# Editing an antibody against a TusA family sulfurtransferase

A surface that mixes charged and nonpolar groups asks two things of a binder: it must cover the nonpolar side chains while leaving the polar groups with partners, whether protein or water. The site considered here, on a sulfurtransferase TusA family protein from a Planctomycetaceae bacterium, posed this problem across an N-terminal loop and neighboring strands. All structures and binding effects below were computed, so they are plausible estimates rather than measurements.

Target sequence: MNGRDGVDVDLIPHHDAWDAGDLACGPMLLALKGRLERLALGQVFQLVTRDEGAPVDVPAWCRLTGHRLLRAAHPYYHLERRKD

Starting antibody Fv: VH: EVQLVESGAEVKKPGASVKVSCKASGYTFTNYVIHWVRQAPGQRLEWMGWIKLKPGKTKYSQKFQDRVTITRDTSASTAYMELSSLRSEDTAIYYCARIETRITSGGRKSPIPVIDYWGQGTLVTVSS VL: QSALTQPASVSGSPGQSITISCTGTSSDSGYVNFVSWFQQHPGKAPKLMLYDVSRRPSGVSSRFSGSKSGNTASLTISGLQAEDEADYYCSSFTLSGKIVFGGGTKLTVL

Backbone model:
Amino acid sequence: MNGRDGVDVDLIPHHDAWDAGDLACGPMLLALKGRLERLALGQVFQLVTRDEGAPVDVPAWCRLTGHRLLRAAHPYYHLERRKD
Amino acid sequence: EVQLVESGAEVKKPGASVKVSCKASGYTFTNYVIHWVRQAPGQRLEWMGWIKLKPGKTKYSQKFQDRVTITRDTSASTAYMELSSLRSEDTAIYYCARIETRITSGGRKSPIPVIDYWGQGTLVTVSS
Amino acid sequence: QSALTQPASVSGSPGQSITISCTGTSSDSGYVNFVSWFQQHPGKAPKLMLYDVSRRPSGVSSRFSGSKSGNTASLTISGLQAEDEADYYCSSFTLSGKIVFGGGTKLTVL
């Protein structure tokens, strides 16, 4: 669906995407780590997650891992893979 | 093979409106997004807005949102851009352009948008 | 004002290599993760030369290459030819579903 700020998510660019559904943040972030490792440095991943903790947990995970959070508009997150 | 053919040049007076057409061929029209971009003489390219041809949703640049309307006729494979309340500074070449969002990167399906085809441009001159 | 900054002009001699920069910000409207480059000769529509930073569409010479470092994308033209004299624009797709263009760079071949 479109994001909450009226942005058309179909046109938000990304190199790969995953809809994690309502997976709890632990299993979700573990899988996200593996999925991001398949990208080249500087590439962008779209995460879709309905987990209610994601608005806090995804930004925190990005700070911990060094990946850059480009956009956060729950349930949509755009992350840039960084070297660290 | 892919073509975007725009309507002919227009001369308008200040306060009038102009409607430029962009007829597409060589691909499935409704699977893409059409942009409108203008270029005043000697100036940079300036994005005006886009239309997703299915279902017809639009998005406009903040600069133009009060004066621009982008529409389409799917049966004619044609997109339209109408700019109202014309001023002399609207004198420009108006381009339509196609965005392809299908994926070629690493064999994965992801939307990497690219402006791959442009119309020939329509000169709109606004003068008294 | 563009969120993507290009030099106004660059010049080079035939056979040389030149680089055109495109510097953005790390904000939504100014990042360079999806930079495309367009060549525009006078009176012509822009032509896509590179997309996704460094990818060449079919039919574009391998003399044109792209890269990025930090928030700066670069177009490099090697083996400069007279036909390369044109305006060059970078552009990017934003995370709000919009397109931004750089101010353009006029390349002169001397």
């Amino acid at each position: 669906m479109n994001g909450r700020d009226g942005v058309d998510v179909d046109l938000i660019p990304h190199h790969d995407a995953w809809d994690a559904g309502d997976l709890a943040c632990g299993p979700m972030l573990l899988a996200l780590k593996g999925r991001l490792e398949r990208l080249a440095l500087g590439q962008v991943f779209q995460l879709v997650t309905r987990d209610e903790g994601a608005p806090v947990d995804v930004p925190a995970w990005c700070r911990l891992t060094g990946h850059r959070l480009l956009r956060a508009a729950h349930p949509y997150y755009h992350l840039e893979r960084r070297k660290d | 093979e892919v073509q975007l053919v725009e309507s002919g040049a227009e001369v308008k007076k200040p306060g009038a409106s102009v409607k430029v057409s962009c007829k597409a061929s060589g691909y499935t029209f409704t699977n893409y997004v059409i942009h409108w971009v203008r270029q005043a003489p000697g100036q940079r390219l300036e994005w005006m807005g886009w239309i997703k041809l299915k279902p017809g949703k639009t998005k406009y640049s903040q600069k133009f949102q009060d004066r621009v309307t982008i529409t389409r006729d799917t049966s004619a494979s044609t997109a339209y851009m109408e700019l109202s309340s014309l001023r002399s500074e609207d004198t420009a070449i108006y381009y339509c352009a196609r965005i392809e969002t299908r994926i070629t990167s690493g064999g994965r399906k992801s939307p990497i948008p690219v402006i791959d085809y442009w119309g020939q441009g329509t000169l709109v001159t606004v003068s008294s | 004002q563009s969120a993507l900054t290009q030099p106004a002009s660059v010049s080079g001699s035939p056979g040389q290599s030149i680089t055109i920069s495109c510097t953005g910000t790390s904000s939504d409207s100014g990042y360079v993760n999806f930079v495309s480059w367009f060549q525009q000769h006078p009176g012509k529509a822009p032509k896509l030369m590179l997309y996704d930073v460094s990818r060449r569409p079919s039919g574009v010479s391998s003399r044109f290459s792209g890269s990025k470092s930090g928030n700066t994308a670069s177009l490099t033209i090697s083996g400069l030819q007279a036909e390369d004299e044109a305006d060059y624009y970078c552009s990017s797709f934003t995370l709000s579903g919009k397109i931004v263009f750089g101010g353009g760079t006029k390349l002169t071949v001397l």

The prefixes H: and L: mark the antibody's heavy and light chains, and unprefixed residues belong to the target. Numbering is sequential along each chain and follows no antibody convention. Each mutant was made from, and compared with, the best design so far, called the reference.

## 1. H:Lys52 to Asn

H:Lys52, in CDR-H2, formed a salt bridge with Asp10. With Asn in its place, predicted binding came out about equal to that of the reference, and the edit was not kept. The amide hydrogen-bonded to the backbone of Asp8 and Val9, which may have compensated for the lost charge pair.

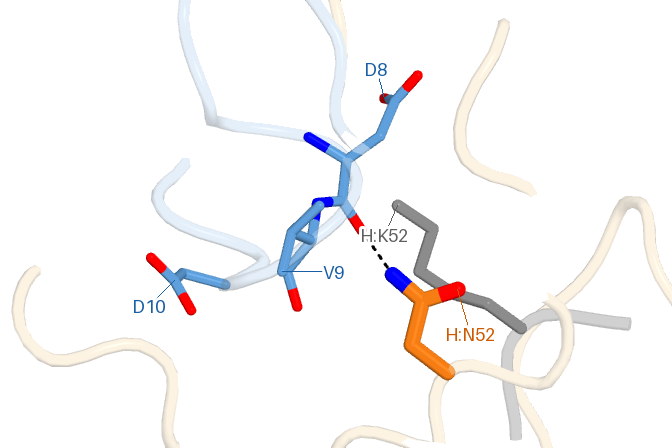
H:Lys52 to Asn near Asp8, Val9 and Asp10, with the old side chain in gray, the new one in orange and target residues in blue. These views use one predicted model apiece and draw its polar contacts as dashes; some don't hold up in repeat predictions, and the text doesn't count them.

## 2. H:Thr101 to Ser

H:Thr101, in CDR-H3, only grazed Leu11. When Ser was introduced, computed binding stayed about the same, and the reference stood. The pose shifted and Ser made no lasting contact, suggesting that the threonine methyl group had contributed little.

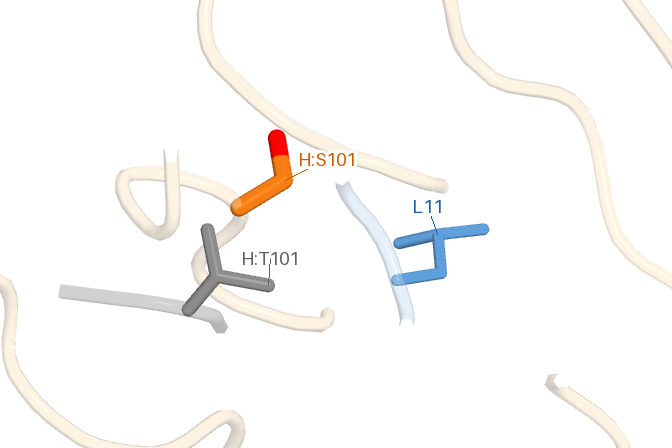
H:Thr101 to Ser beside Leu11.

## 3. H:Arg108 to Lys

H:Arg108, in CDR-H3, paired with Asp16 but also lay near the positive charge of Arg38. The Lys mutant was expected to bind as well as the reference and was set aside. Lys had no stable partner, so the loss of an attraction may have been offset by relief from a repulsion.

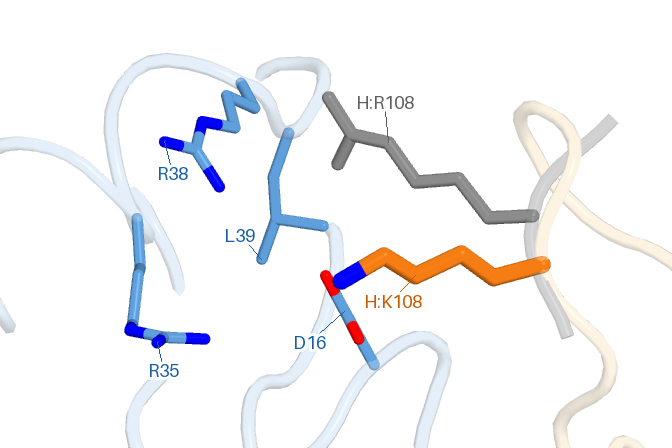
H:Arg108 to Lys with Asp16, Arg35, Arg38 and Leu39.

## 4. L:Ser26 to Leu and L:Phe34 to Arg

In CDR-L1, L:Ser26 brushed Arg68, while L:Phe34 lay against Pro13, His14, His15 and Val44. The two edits together appeared unfavorable to predicted binding and were dropped. The mutant could not be placed reliably on the target, and this comparison alone could not apportion the loss between the edits.

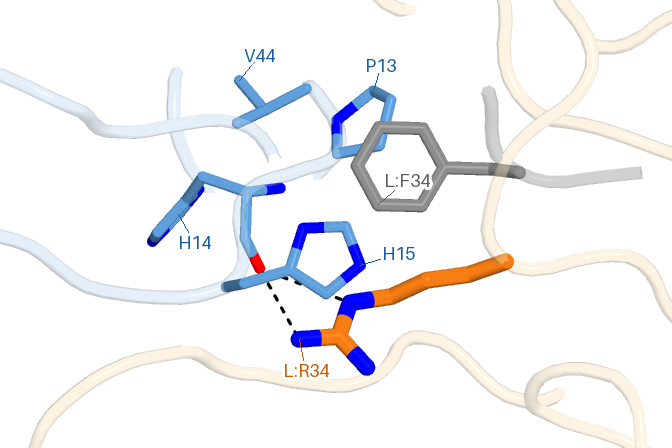
L:Phe34 to Arg, one edit of the pair, with Pro13, His14, His15 and Val44.

## 5. L:Phe34 to Arg

Here only the ring covering Pro13, His14, His15 and Val44 was replaced. With Arg at this position, modelled binding came out weaker, and the edit was discarded. The binding pose was again uncertain, so this edit was sufficient for a loss without any change to L:Ser26. A flat, nonpolar ring probably suited the patch better than a flexible cation, which is costly to remove from water.

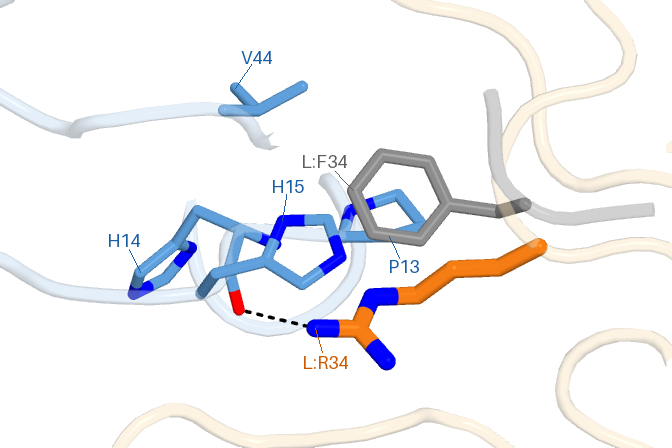
L:Phe34 to Arg alone, with Pro13, His14, His15 and Val44.

## 6. H:Pro111 to Lys

H:Pro111, in CDR-H3, rested on His14 and shared a backbone hydrogen bond with it. When Lys was introduced, predicted binding improved greatly, and the mutant became the reference.

Lys preserved the His14 contacts and reached Asp10, packing against it, forming a salt bridge and hydrogen-bonding to its backbone. The pose also shifted: H:Lys109 gained hydrogen bonds through its backbone to His14 and Asp16, and H:Arg108 exchanged its Asp16 salt bridge for a hydrogen bond to the Arg38 backbone. The gain probably reflected the reach and charge of Lys, perhaps helped by releasing the proline's constraint on the loop.

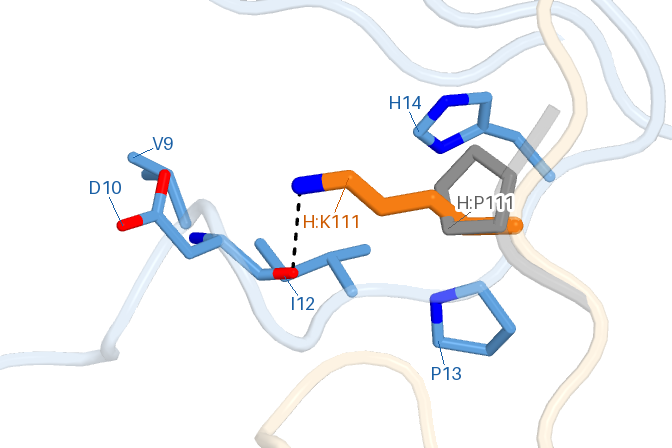
H:Pro111 to Lys with Val9, Asp10, Ile12, Pro13 and His14.

## 7. L:Phe93 to Leu and L:Leu95 to Tyr

In CDR-L3, L:Phe93 now made only marginal contact with Pro13, while L:Leu95 covered Ile12, Pro13, Leu70 and Arg71. The double mutant was expected to bind as well as the reference and was not retained. L:Leu93 packed against Pro13, and L:Tyr95 covered the same residues as its predecessor. The patch seemed to accept either aliphatic or aromatic groups, although opposing effects of the edits could not be excluded.

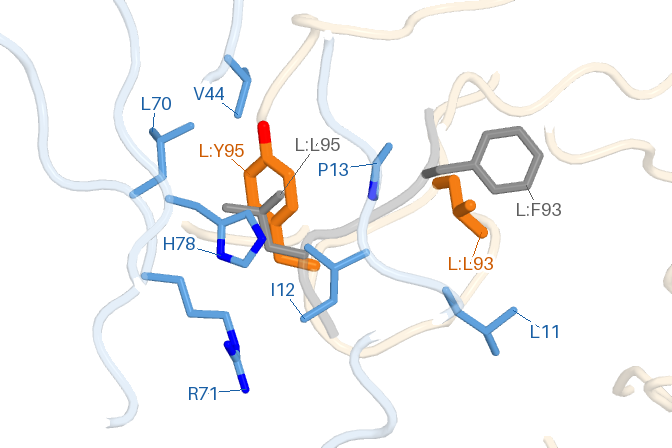
L:Phe93 to Leu and L:Leu95 to Tyr near Ile12, Pro13, Leu70 and Arg71.

## 8. L:Tyr31 to Asn

L:Tyr31, in CDR-L1, lay against Val44, Leu70 and Glu80 and hydrogen-bonded to Glu80. Substituting Asn seemed inconsequential for computed binding, so Tyr stayed. The shorter residue held none of these contacts, which suggested that they added little net stability.

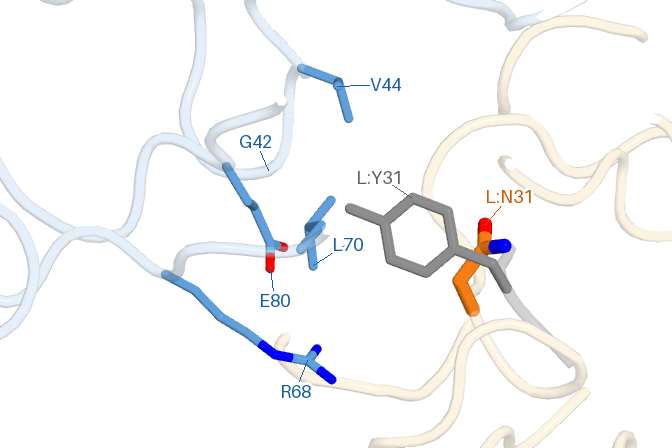
L:Tyr31 to Asn near Val44, Leu70 and Glu80.

## 9. L:Thr94 to Ile

L:Thr94, in CDR-L3, lightly touched Pro13. With Ile, predicted binding came out about level with the reference, which was kept. Ile found no persistent contact, so its added nonpolar surface apparently went unused. The salt bridge between H:Lys52 and Asp10 also disappeared, with no evident penalty.

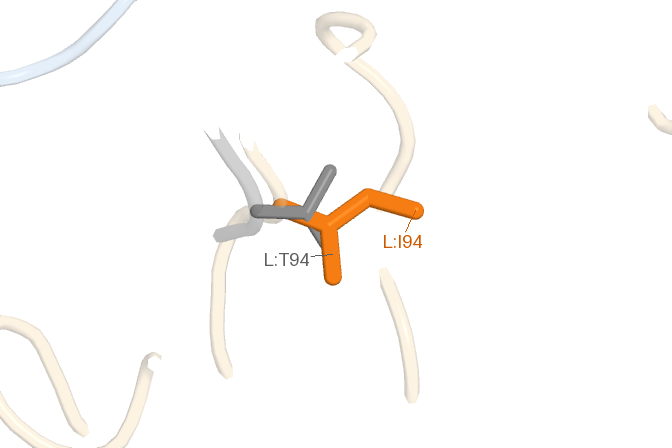
L:Thr94 to Ile, with no target residue close enough to draw.

## 10. H:Lys111 to Gly

H:Lys111 engaged Asp10 through its side chain and His14 through both packing and a backbone hydrogen bond. When Gly was introduced, modelled binding weakened, and Lys was retained. Gly still hydrogen-bonded to His14 but lost Asp10, and L:Leu95 lost contact with Ile12 and Arg71. Since both rigid Pro and flexible Gly fared worse than Lys, the side chain itself probably mattered, beyond any freedom it gave the backbone.

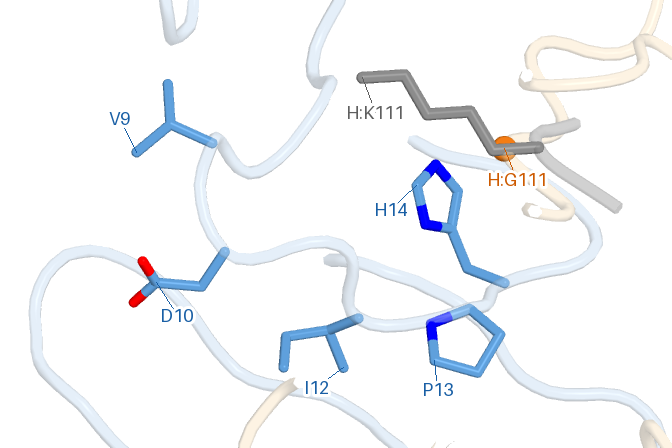
H:Lys111 to Gly with Val9, Asp10, Ile12, Pro13 and His14.

## 11. H:Ile115 to Leu

H:Ile115, in CDR-H3, had no consistent contact with the target. The Leu mutant was predicted to bind more tightly and became the reference. Leu did not engage the target either, while H:Lys109 lost its hydrogen bond to His14 and H:Lys111 its packing on Asp10. The contacts did not explain the gain, though moving the side-chain branch away from the backbone may have affected the loop's shape.

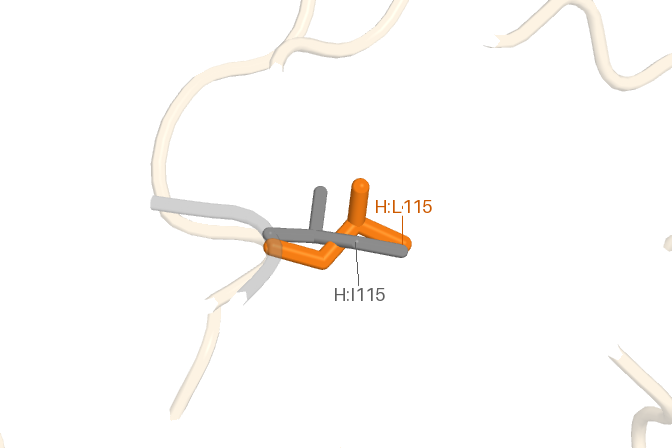
H:Ile115 to Leu, with no target residue within drawing range.

## 12. H:Val114 to Ile

The neighboring H:Val114 also lacked a regular partner on the target. Ile seemed to make no difference to computed binding and was not adopted. It too stayed clear of the target, as might be expected of so small an enlargement.

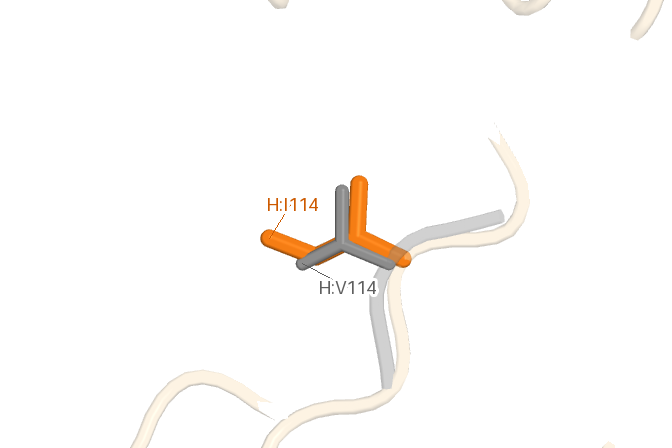
H:Val114 to Ile, with no target residue near enough to show.

## 13. H:Arg108 to Lys

In the current reference, H:Arg108 packed against Asp16 and Arg38 and hydrogen-bonded to the Arg38 backbone, despite their like charges. With Lys, predicted binding again came out about equal, and Arg stayed. Lys kept the Asp16 packing and the hydrogen bond, and L:Lys68 gained a salt bridge with Glu80. In neither setting did the guanidinium group appear essential.

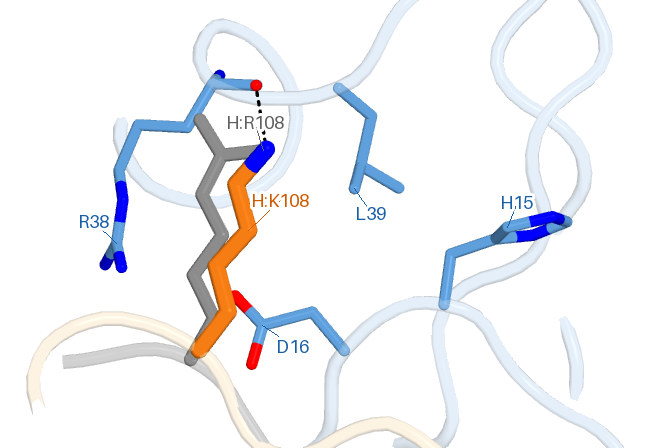
H:Arg108 to Lys with His15, Asp16, Arg38 and Leu39.

## 14. H:Pro113 to Phe and L:Gly97 to Thr

H:Pro113, in CDR-H3, rested on Pro13, while L:Gly97, in CDR-L3, made no sustained contact. When both edits were introduced, predicted binding improved, and both passed into the reference.

H:Phe113 spanned Leu11, Ile12 and Pro13, and L:Thr97 also packed against Leu11. Elsewhere, H:Arg108 reached Leu39 and L:Tyr31 hydrogen-bonded to the Leu70 backbone. Fuller burial of the nonpolar loop segment was a likely cause, but neither edit was tested alone, so the credit belonged to the pair.

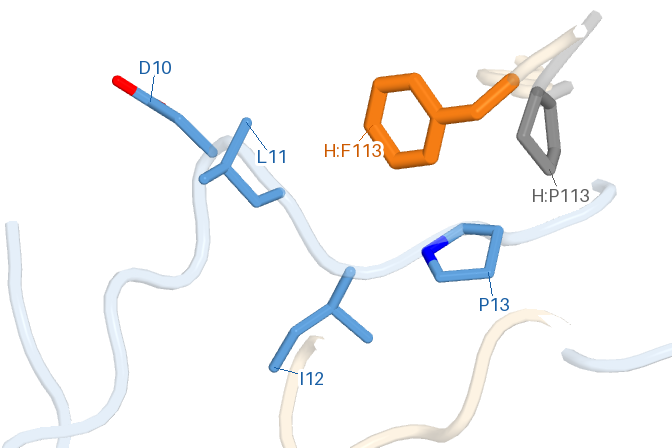
H:Pro113 to Phe with Asp10, Leu11, Ile12 and Pro13.

## 15. L:Tyr31 to Asn

L:Tyr31 now lay against Arg68 and Leu70, with a hydrogen bond to the Leu70 backbone. The Asn mutant was expected to bind as well as the reference and was not carried forward. Asn again made no lasting contact. The tyrosine thus appeared dispensable in both of its arrangements.

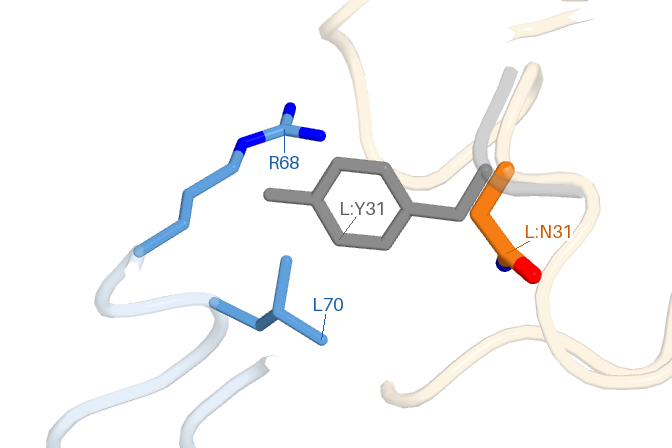
L:Tyr31 to Asn beside Arg68 and Leu70.

## The resulting design

The best design combined H:Pro111 to Lys, H:Ile115 to Leu, H:Pro113 to Phe and L:Gly97 to Thr. It was predicted to bind far better than the starting antibody, with a confidently modelled interface.

Final sequence: VH: EVQLVESGAEVKKPGASVKVSCKASGYTFTNYVIHWVRQAPGQRLEWMGWIKLKPGKTKYSQKFQDRVTITRDTSASTAYMELSSLRSEDTAIYYCARIETRITSGGRKSKIFVLDYWGQGTLVTVSS VL: QSALTQPASVSGSPGQSITISCTGTSSDSGYVNFVSWFQQHPGKAPKLMLYDVSRRPSGVSSRFSGSKSGNTASLTISGLQAEDEADYYCSSFTLSTKIVFGGGTKLTVL

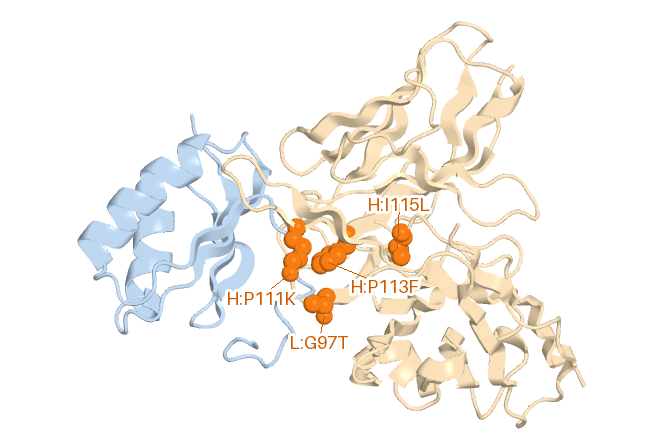
The final complex, with the target in pale blue, the antibody in pale orange and side chains that differ from the start as orange spheres.

## What the predictions favored at this site

The predictions favored nonpolar cover for the stretch from Leu11 to His15. Aromatic L:Phe34 lay over Pro13, His14, His15 and Val44. H:Phe113 and L:Thr97, favored as a pair, joined H:Val33 and H:Trp50 around Leu11. A bulky, largely nonpolar residue at L:95 linked this loop to Leu70 and Arg71.

At the acidic edge, the models favored a long, positively charged side chain at H:111, where Lys ultimately hydrogen-bonded to the Asp10 backbone and packed on His14. H:Lys52 and H:Lys57 paired with Asp8, and the CDR-H3 backbone hydrogen-bonded to His14, Asp16, Ala17 and Arg38. Leu was preferred to Ile at H:115, for reasons the contacts left open.

The choices to avoid were Arg at L:34 and Pro or Gly at H:111. The substitutions tried at H:52, H:101, H:108, H:114, L:31 and L:94 offered no clear predicted gain.